# Antibody variants against Cys-tRNA(Pro)/Cys-tRNA(Cys) deacylase

An arginine on a surface loop marks this site on Cys-tRNA(Pro)/Cys-tRNA(Cys) deacylase, near a patch of nonpolar residues flanked by aspartates. The binder is an antibody Fv. All structures here are computed, and every effect on binding is a prediction drawn from them.

Target: MLRKHQVSFEEHPYPYEEHGGTSVSARELGVPEHAVVKTLVMQDEAARPMIVLMHGDCKVSTKNLARSIGCKSVEPCKPEVAQRHSGYLIGGTSPFSTRKAMPVYVEQSILDLPRIYINGGRRGFLVSLAPQVLIDLLKAKPVQCALQD

Starting Fv: VH: DVQLQESGPSLVKPSQTLSLTCSVTGDSITRGSWSWIRKFPGNRLEYMGYVDDRGGGKYNPSLKSRISITRDTSKNQYYLDLNSVTTEDTATYYCANLNRGYWGQGTLVTVSA VL: DIVLTQSPATLSVTPGNSVSLSCRASQSIGWNLHWYQQKSHESPRLLIKFANFLQSGIPSRFSGSGSGTDFTLSINSVETEDFGMYFCQQRSLGNTTFGGGTKLEIK

The two are predicted to dock like this:
Amino acid sequence: MLRKHQVSFEEHPYPYEEHGGTSVSARELGVPEHAVVKTLVMQDEAARPMIVLMHGDCKVSTKNLARSIGCKSVEPCKPEVAQRHSGYLIGGTSPFSTRKAMPVYVEQSILDLPRIYINGGRRGFLVSLAPQVLIDLLKAKPVQCALQD
Amino acid sequence: DVQLQESGPSLVKPSQTLSLTCSVTGDSITRGSWSWIRKFPGNRLEYMGYVDDRGGGKYNPSLKSRISITRDTSKNQYYLDLNSVTTEDTATYYCANLNRGYWGQGTLVTVSA
Amino acid sequence: DIVLTQSPATLSVTPGNSVSLSCRASQSIGWNLHWYQQKSHESPRLLIKFANFLQSGIPSRFSGSGSGTDFTLSINSVETEDFGMYFCQQRSLGNTTFGGGTKLEIK
Repeated sequence: MLRKHQVSFEEHPYPYEEHGGTSVSARELGVPEHAVVKTLVMQDEAARPMIVLMHGDCKVSTKNLARSIGCKSVEPCKPEVAQRHSGYLIGGTSPFSTRKAMPVYVEQSILDLPRIYINGGRRGFLVSLAPQVLIDLLKAKPVQCALQD
Repeated sequence: DVQLQESGPSLVKPSQTLSLTCSVTGDSITRGSWSWIRKFPGNRLEYMGYVDDRGGGKYNPSLKSRISITRDTSKNQYYLDLNSVTTEDTATYYCANLNRGYWGQGTLVTVSA
Repeated sequence: DIVLTQSPATLSVTPGNSVSLSCRASQSIGWNLHWYQQKSHESPRLLIKFANFLQSGIPSRFSGSGSGTDFTLSINSVETEDFGMYFCQQRSLGNTTFGGGTKLEIK
């Protein structure tokens, strides 16, 4: 998807640790965890899937997210459900080229960063790019739903 | 604190090249994108283009390759060159980092015979 | 190119009253609309990013709304310091444009 649309990006492989999360990738790449973006597969009250992009060091306020998108509730998908919708293994979930098209929501403060680091579609693999790519390529809707971890 | 300051001639003759410098202090021009914007008489703003963190950039199509935006990272400066100017290029020119909300104070350039 | 049309061109208001400024895009830009204020002899100041996200240091009487093609900047209880020019801006894959501006002036 990124190469097909001529998006400027850099690849960043790193040693993967099971259950290490964004803190491990931030450590290995020498970048702030706040600039590492986690890709969360969530669902509304009708089990309709969505992607939520969040700072690695923040949690999602499900109350604020549900209010912003106009649904009753949101919750994380179970790992096997998330893999089915996205087409990626847990720990390698990318918002780019998912198996099923899903709405994409992005924490608005991510868009203030000069560069972000986001999973490229497999474990131990990030890409870095300008955050505007999320708006232009994924049509992500900015939301304010970050909670400090 | 981050400061941007435009410098260059205030008067340019038609058909010449307008050349401006933006000097940046308090941040590195190797971070993010750095732009030129101009304001015409009558308060109309026009985005001219930018130079990015890799030294590349993109320009407003209406300026049709008369424009060049370059940088010198050793001086922490970036530049505007606008070729073949006419009186319609009379404007206040700003350098800016739009993502971070930084703007210079602007410099008026008059194009007159 | 995406054209941003601001209306009205001039808006006269008595301090203390509330106003709304319109920006309409020639095609859908989603949420990719930003608002600036520019007072005489000053550089533009960013007020709102992405339609409705108020920037730090900007008074809470400013707010933004809208998506797609129709966007609004609202000022609750206008103060004398608010008079000046207001511009909307959009960015799309490096193709940035500004609206023609609305002058907010004292009635």

H: and L: mark the antibody's heavy and light chains, numbered sequentially; target residues have no prefix. Initially, H:D53 pairs with R115 and L:K49 with D112, while L:F50 and L:F53 cover the nonpolar patch. Each variant is made from and compared with the reference, the best design so far.

## H:D53N

H:D53, in CDR-H2, forms a salt bridge with R115. Its replacement by asparagine impairs predicted binding. No reliable pose emerges. Asparagine has a similar shape but no charge, which suggests that the ion pair matters.

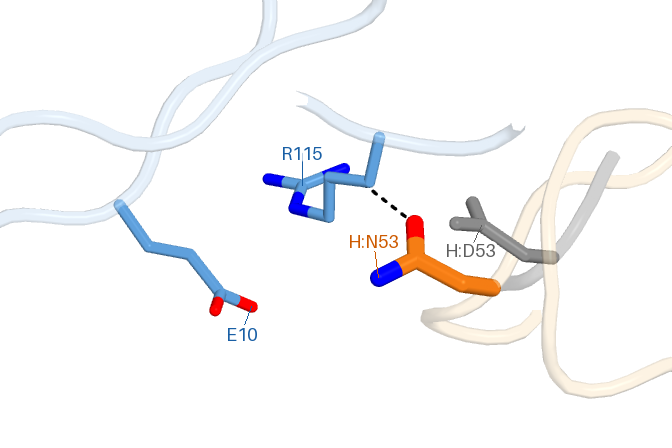
H:D53N near target E10 and R115, with the old side chain gray, the new one orange and target residues blue. The close-ups each come from a single predicted structure, whose polar contacts are dashed; the text goes by what most predictions agree on, which may be fewer bonds.

## H:K58V

H:K58, also in CDR-H2, has no lasting contact with the target. The valine variant is predicted to gain affinity and becomes the reference. Valine makes no steady contact either, so the interface does not explain the gain.

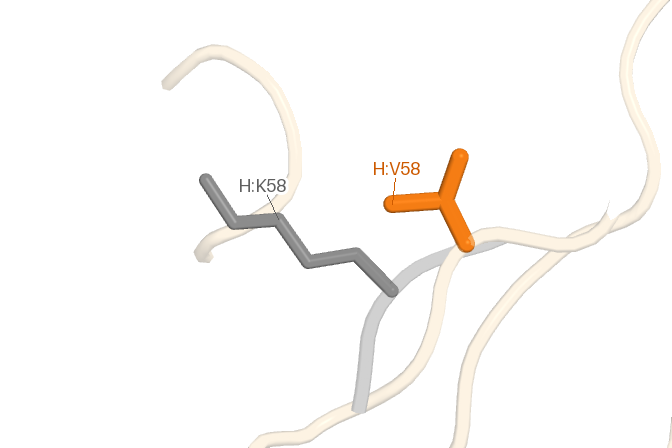
H:K58V, with no target residue close enough to draw.

## H:R54G

In the reference, H:R54 forms a salt bridge with E10 while lying near the like-charged R115. With glycine here, the modeled hold is much looser. The complex has no dependable pose. Reaching E10 apparently outweighs any repulsion from R115.

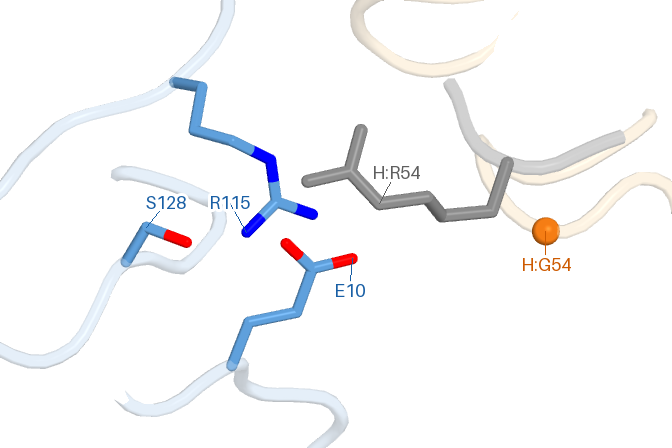
H:R54G with target E10, R115 and S128.

## H:R100K

H:R100, in CDR-H3, only grazes D112. The lysine variant performs far worse than the reference in the prediction and cannot be placed with confidence. Positive charge alone seems insufficient, although such a faint contact hardly accounts for the loss.

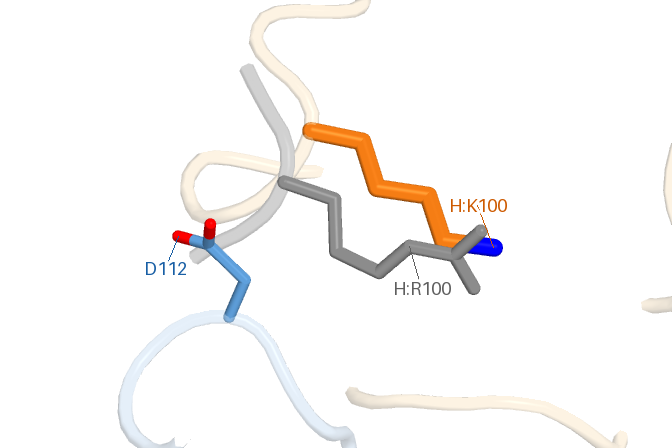
H:R100K beside target D112.

## H:D53E

Glutamate lengthens the side chain of H:D53, the partner of R115, by one methylene. In this binder, it sharply reduces predicted binding, and the pose becomes uncertain. Together with H:D53N, this suggests that the position needs both the charge and the short reach of aspartate.

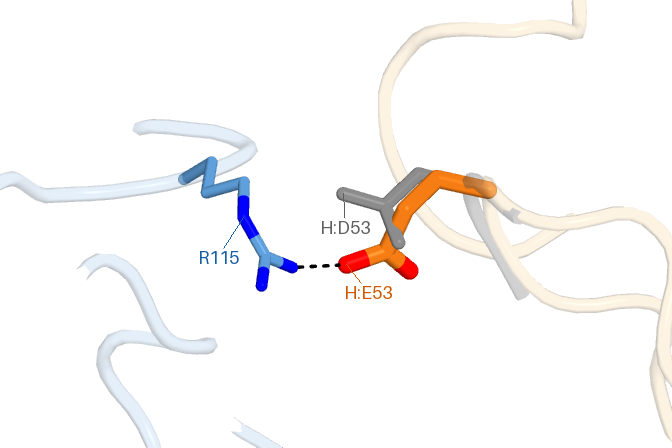
H:D53E beside target R115.

## H:L98D

H:L98, in CDR-H3, does not steadily touch the target. Aspartate here improves predicted binding and joins H:K58V in the reference. It forms no stable contact, and neighboring H:N99 loses its hydrogen bond to the D112 backbone. The contacts leave the improvement unexplained.

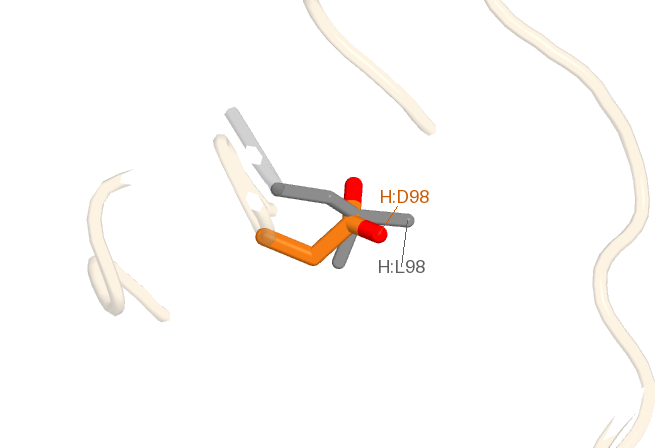
H:L98D, with no target residue within drawing range.

## L:N95M

L:N95, in CDR-L3, has no regular partner on the target. The methionine variant is expected to lose affinity. Methionine finds no partner either, while H:R54 stops packing against R115, so the effect may be indirect.

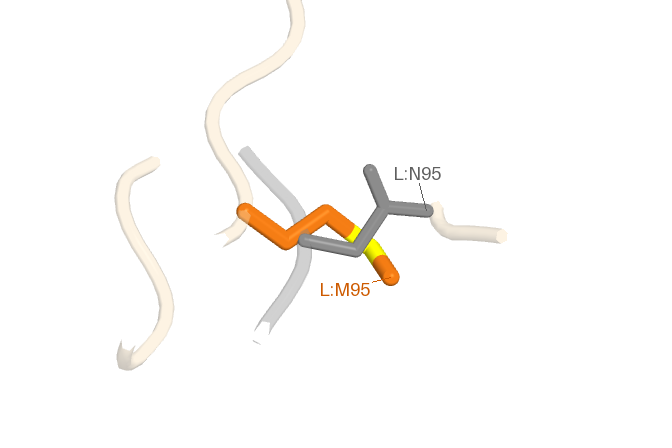
L:N95M, with no target residue near enough to show.

## L:L93T

L:L93 lies against Q132, V133 and D136, and also makes a backbone hydrogen bond with D136. Threonine loosens the computed hold. It keeps that bond and adds another to D136, but the packing disappears. Leucine's nonpolar coverage of this helix is probably worth more than an extra polar contact.

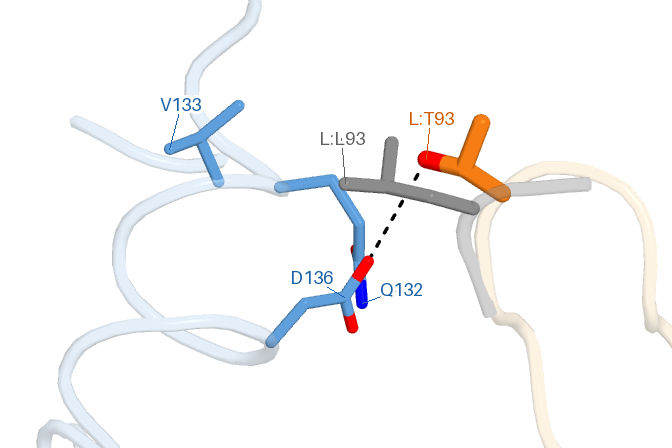
L:L93T with target Q132, V133 and D136.

## H:R100P

Proline replaces H:R100, which brushes D112. This variant performs worse than the reference in the model. Proline has no steady contact, although H:N99 regains its bond to the D112 backbone and packs against that residue. Since lysine also loses ground, something particular to arginine may matter, perhaps in supporting the loop.

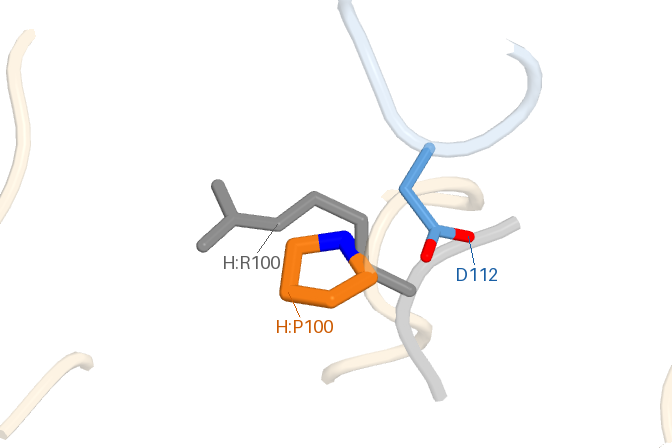
H:R100P beside target D112.

## H:R54P

H:R54 now packs against R115 as well as pairing with E10. Proline here greatly reduces predicted binding. It makes only glancing contact with S8. Like glycine, it cannot form the E10 salt bridge, the likely common cause of both losses.

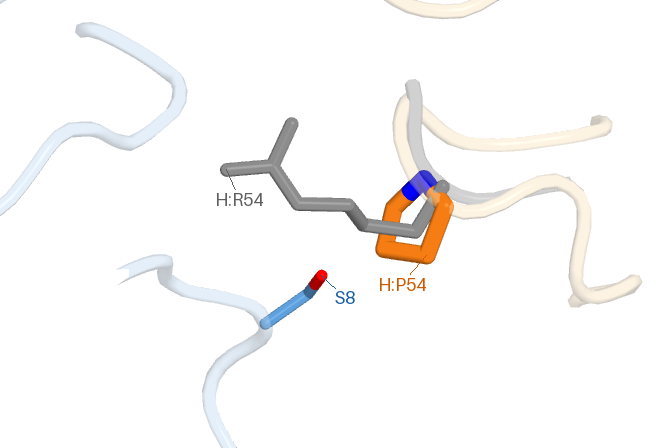
H:R54P near target S8, with the old binder laid onto the new pose.

## L:S92D

L:S92, in CDR-L3, lightly touches D136. Aspartate here severely impairs predicted binding, leaving no trustworthy pose. A carboxylate so close to D136 would probably be repelled, whereas the neutral serine hydroxyl can donate a hydrogen bond.

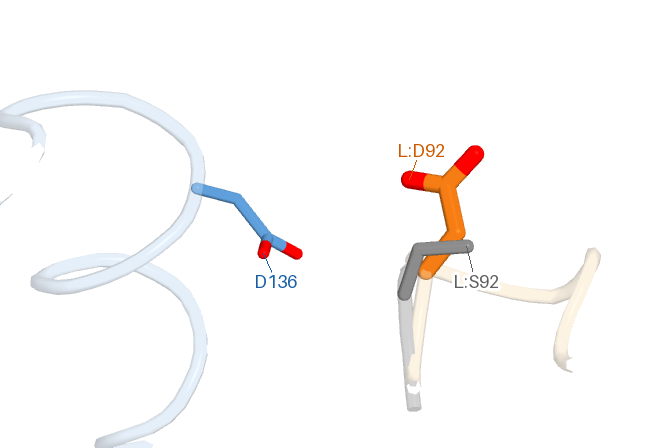
L:S92D beside target D136.

## L:R91G

L:R91 makes a backbone hydrogen bond with Q132. The glycine variant is predicted to lose much of its affinity. No steady contact remains at this position. Glycine's flexibility, or the absence of the large side chain, may unsettle the CDR-L3 shape that supports the bond.

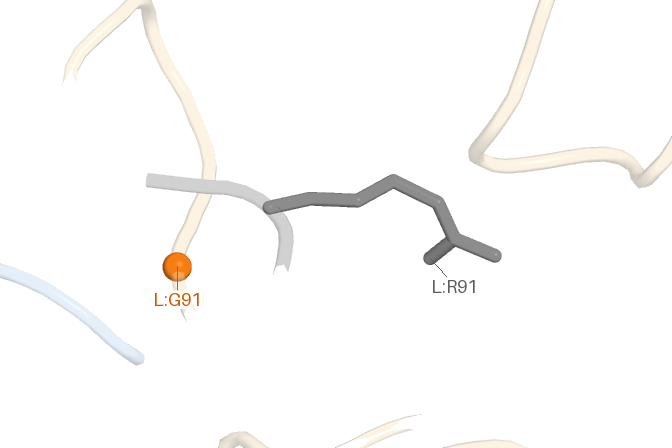
L:R91G, with no target residue close enough to draw.

## L:F50L

L:F50, in CDR-L2, rests on L111, I135 and P142. With leucine, the predicted hold is far looser and no convincing pose is found. Leucine is also nonpolar, but probably lacks the broad, flat surface needed to span these residues.

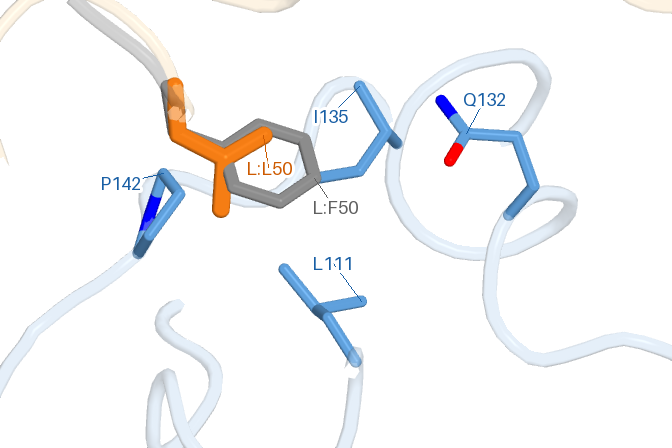
L:F50L with target L111, Q132, I135 and P142.

## L:G94L

L:G94, in CDR-L3, makes no persistent target contact. The leucine variant performs far better than the reference in the prediction and replaces it. Leucine has no steady contact either. It may restrain the loop that presents L:R91, L:S92 and L:L93, but the contacts do not establish this.

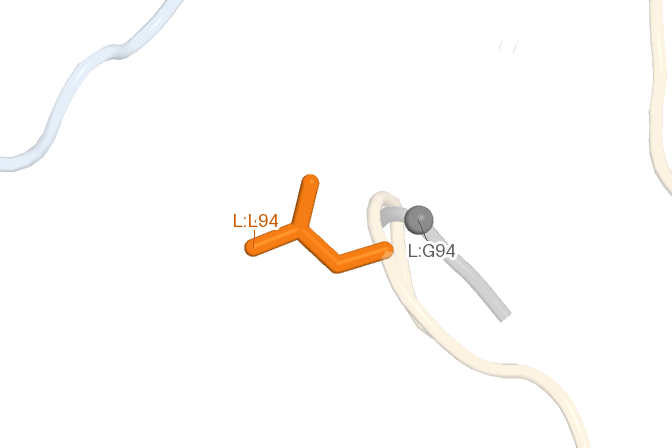
L:G94L, with no target residue within drawing range.

## H:G32M

H:G32, in CDR-H1, just reaches P114. In this binder, methionine reduces predicted binding. It too only skims P114, while H:R31 loses its packing on that proline and H:D53 gains packing on P114 and R115. The added bulk may shift neighboring residues unfavorably.

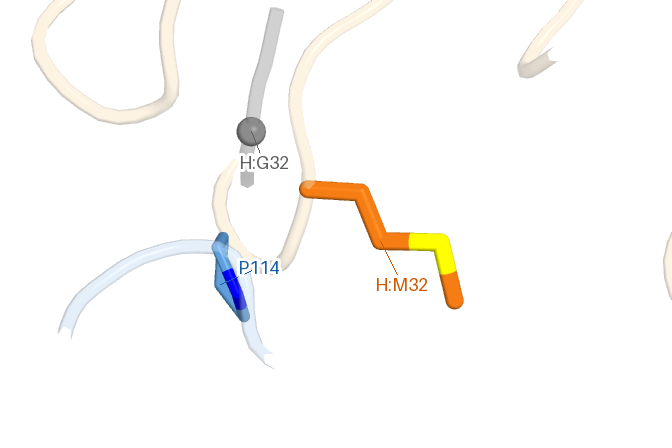
H:G32M beside target P114.

## L:F50I

Isoleucine replaces the ring of L:F50 that covers L111, I135 and P142. The mutation strongly impairs predicted binding, and the pose is unresolved. As with leucine, a smaller aliphatic side chain seems a poor substitute for the aromatic ring.

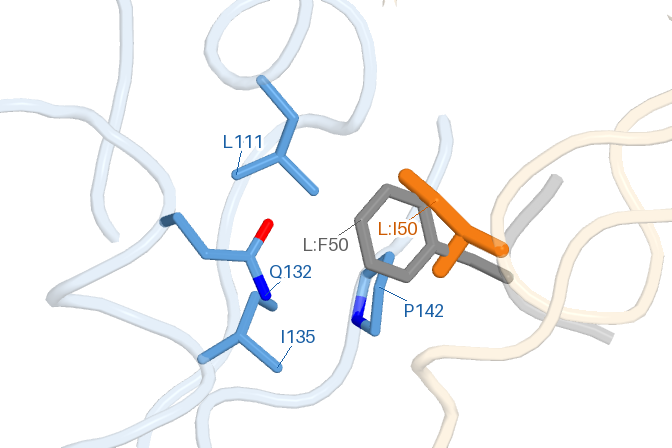
L:F50I with target L111, Q132, I135 and P142.

## The resulting design

The best design carries H:K58V, H:L98D and L:G94L. It is predicted to bind far better than the starting Fv and has a confidently modeled interface, although none of these mutations makes steady contact with the target.

Final Fv: VH: DVQLQESGPSLVKPSQTLSLTCSVTGDSITRGSWSWIRKFPGNRLEYMGYVDDRGGGVYNPSLKSRISITRDTSKNQYYLDLNSVTTEDTATYYCANDNRGYWGQGTLVTVSA VL: DIVLTQSPATLSVTPGNSVSLSCRASQSIGWNLHWYQQKSHESPRLLIKFANFLQSGIPSRFSGSGSGTDFTLSINSVETEDFGMYFCQQRSLLNTTFGGGTKLEIK

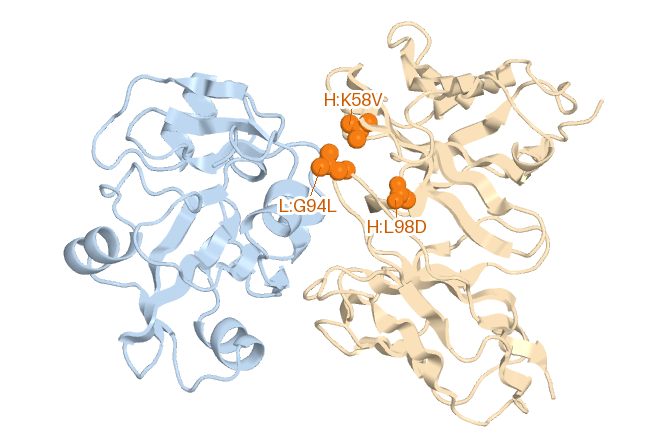
The whole final complex, with the target pale blue, the binder pale orange and side chains that differ from the start as orange spheres.

## What the target wants

The predictions favor an aromatic ring at L:50 over L111, I135 and P142, a short acidic side chain at H:53 for R115, and a long basic one at H:54 for E10. Along the Q132–D136 helix, they favor arginine at L:91, a small neutral hydrogen-bond donor at L:92 and leucine's nonpolar bulk at L:93. Arginine at H:100 and glycine at H:32 are preferred to the alternatives tried.

Other contacts are present but untested by mutation: L:F53 on Q108, P142 and V143, L:K49 with D112, L:W31 on K141, L:N32 on I135, H:R31 on P114, and H:N99 with the L111 backbone. Outside the direct contacts, the models favor valine at H:58, aspartate at H:98, leucine at L:94 and asparagine over methionine at L:95.

The predictions argue against placing negative charge beside D136, trading packing for a hydrogen bond at L:93, or adding bulk at H:32. Even conservative swaps at H:53, H:100 and L:50 are best avoided, as each carries a large predicted cost.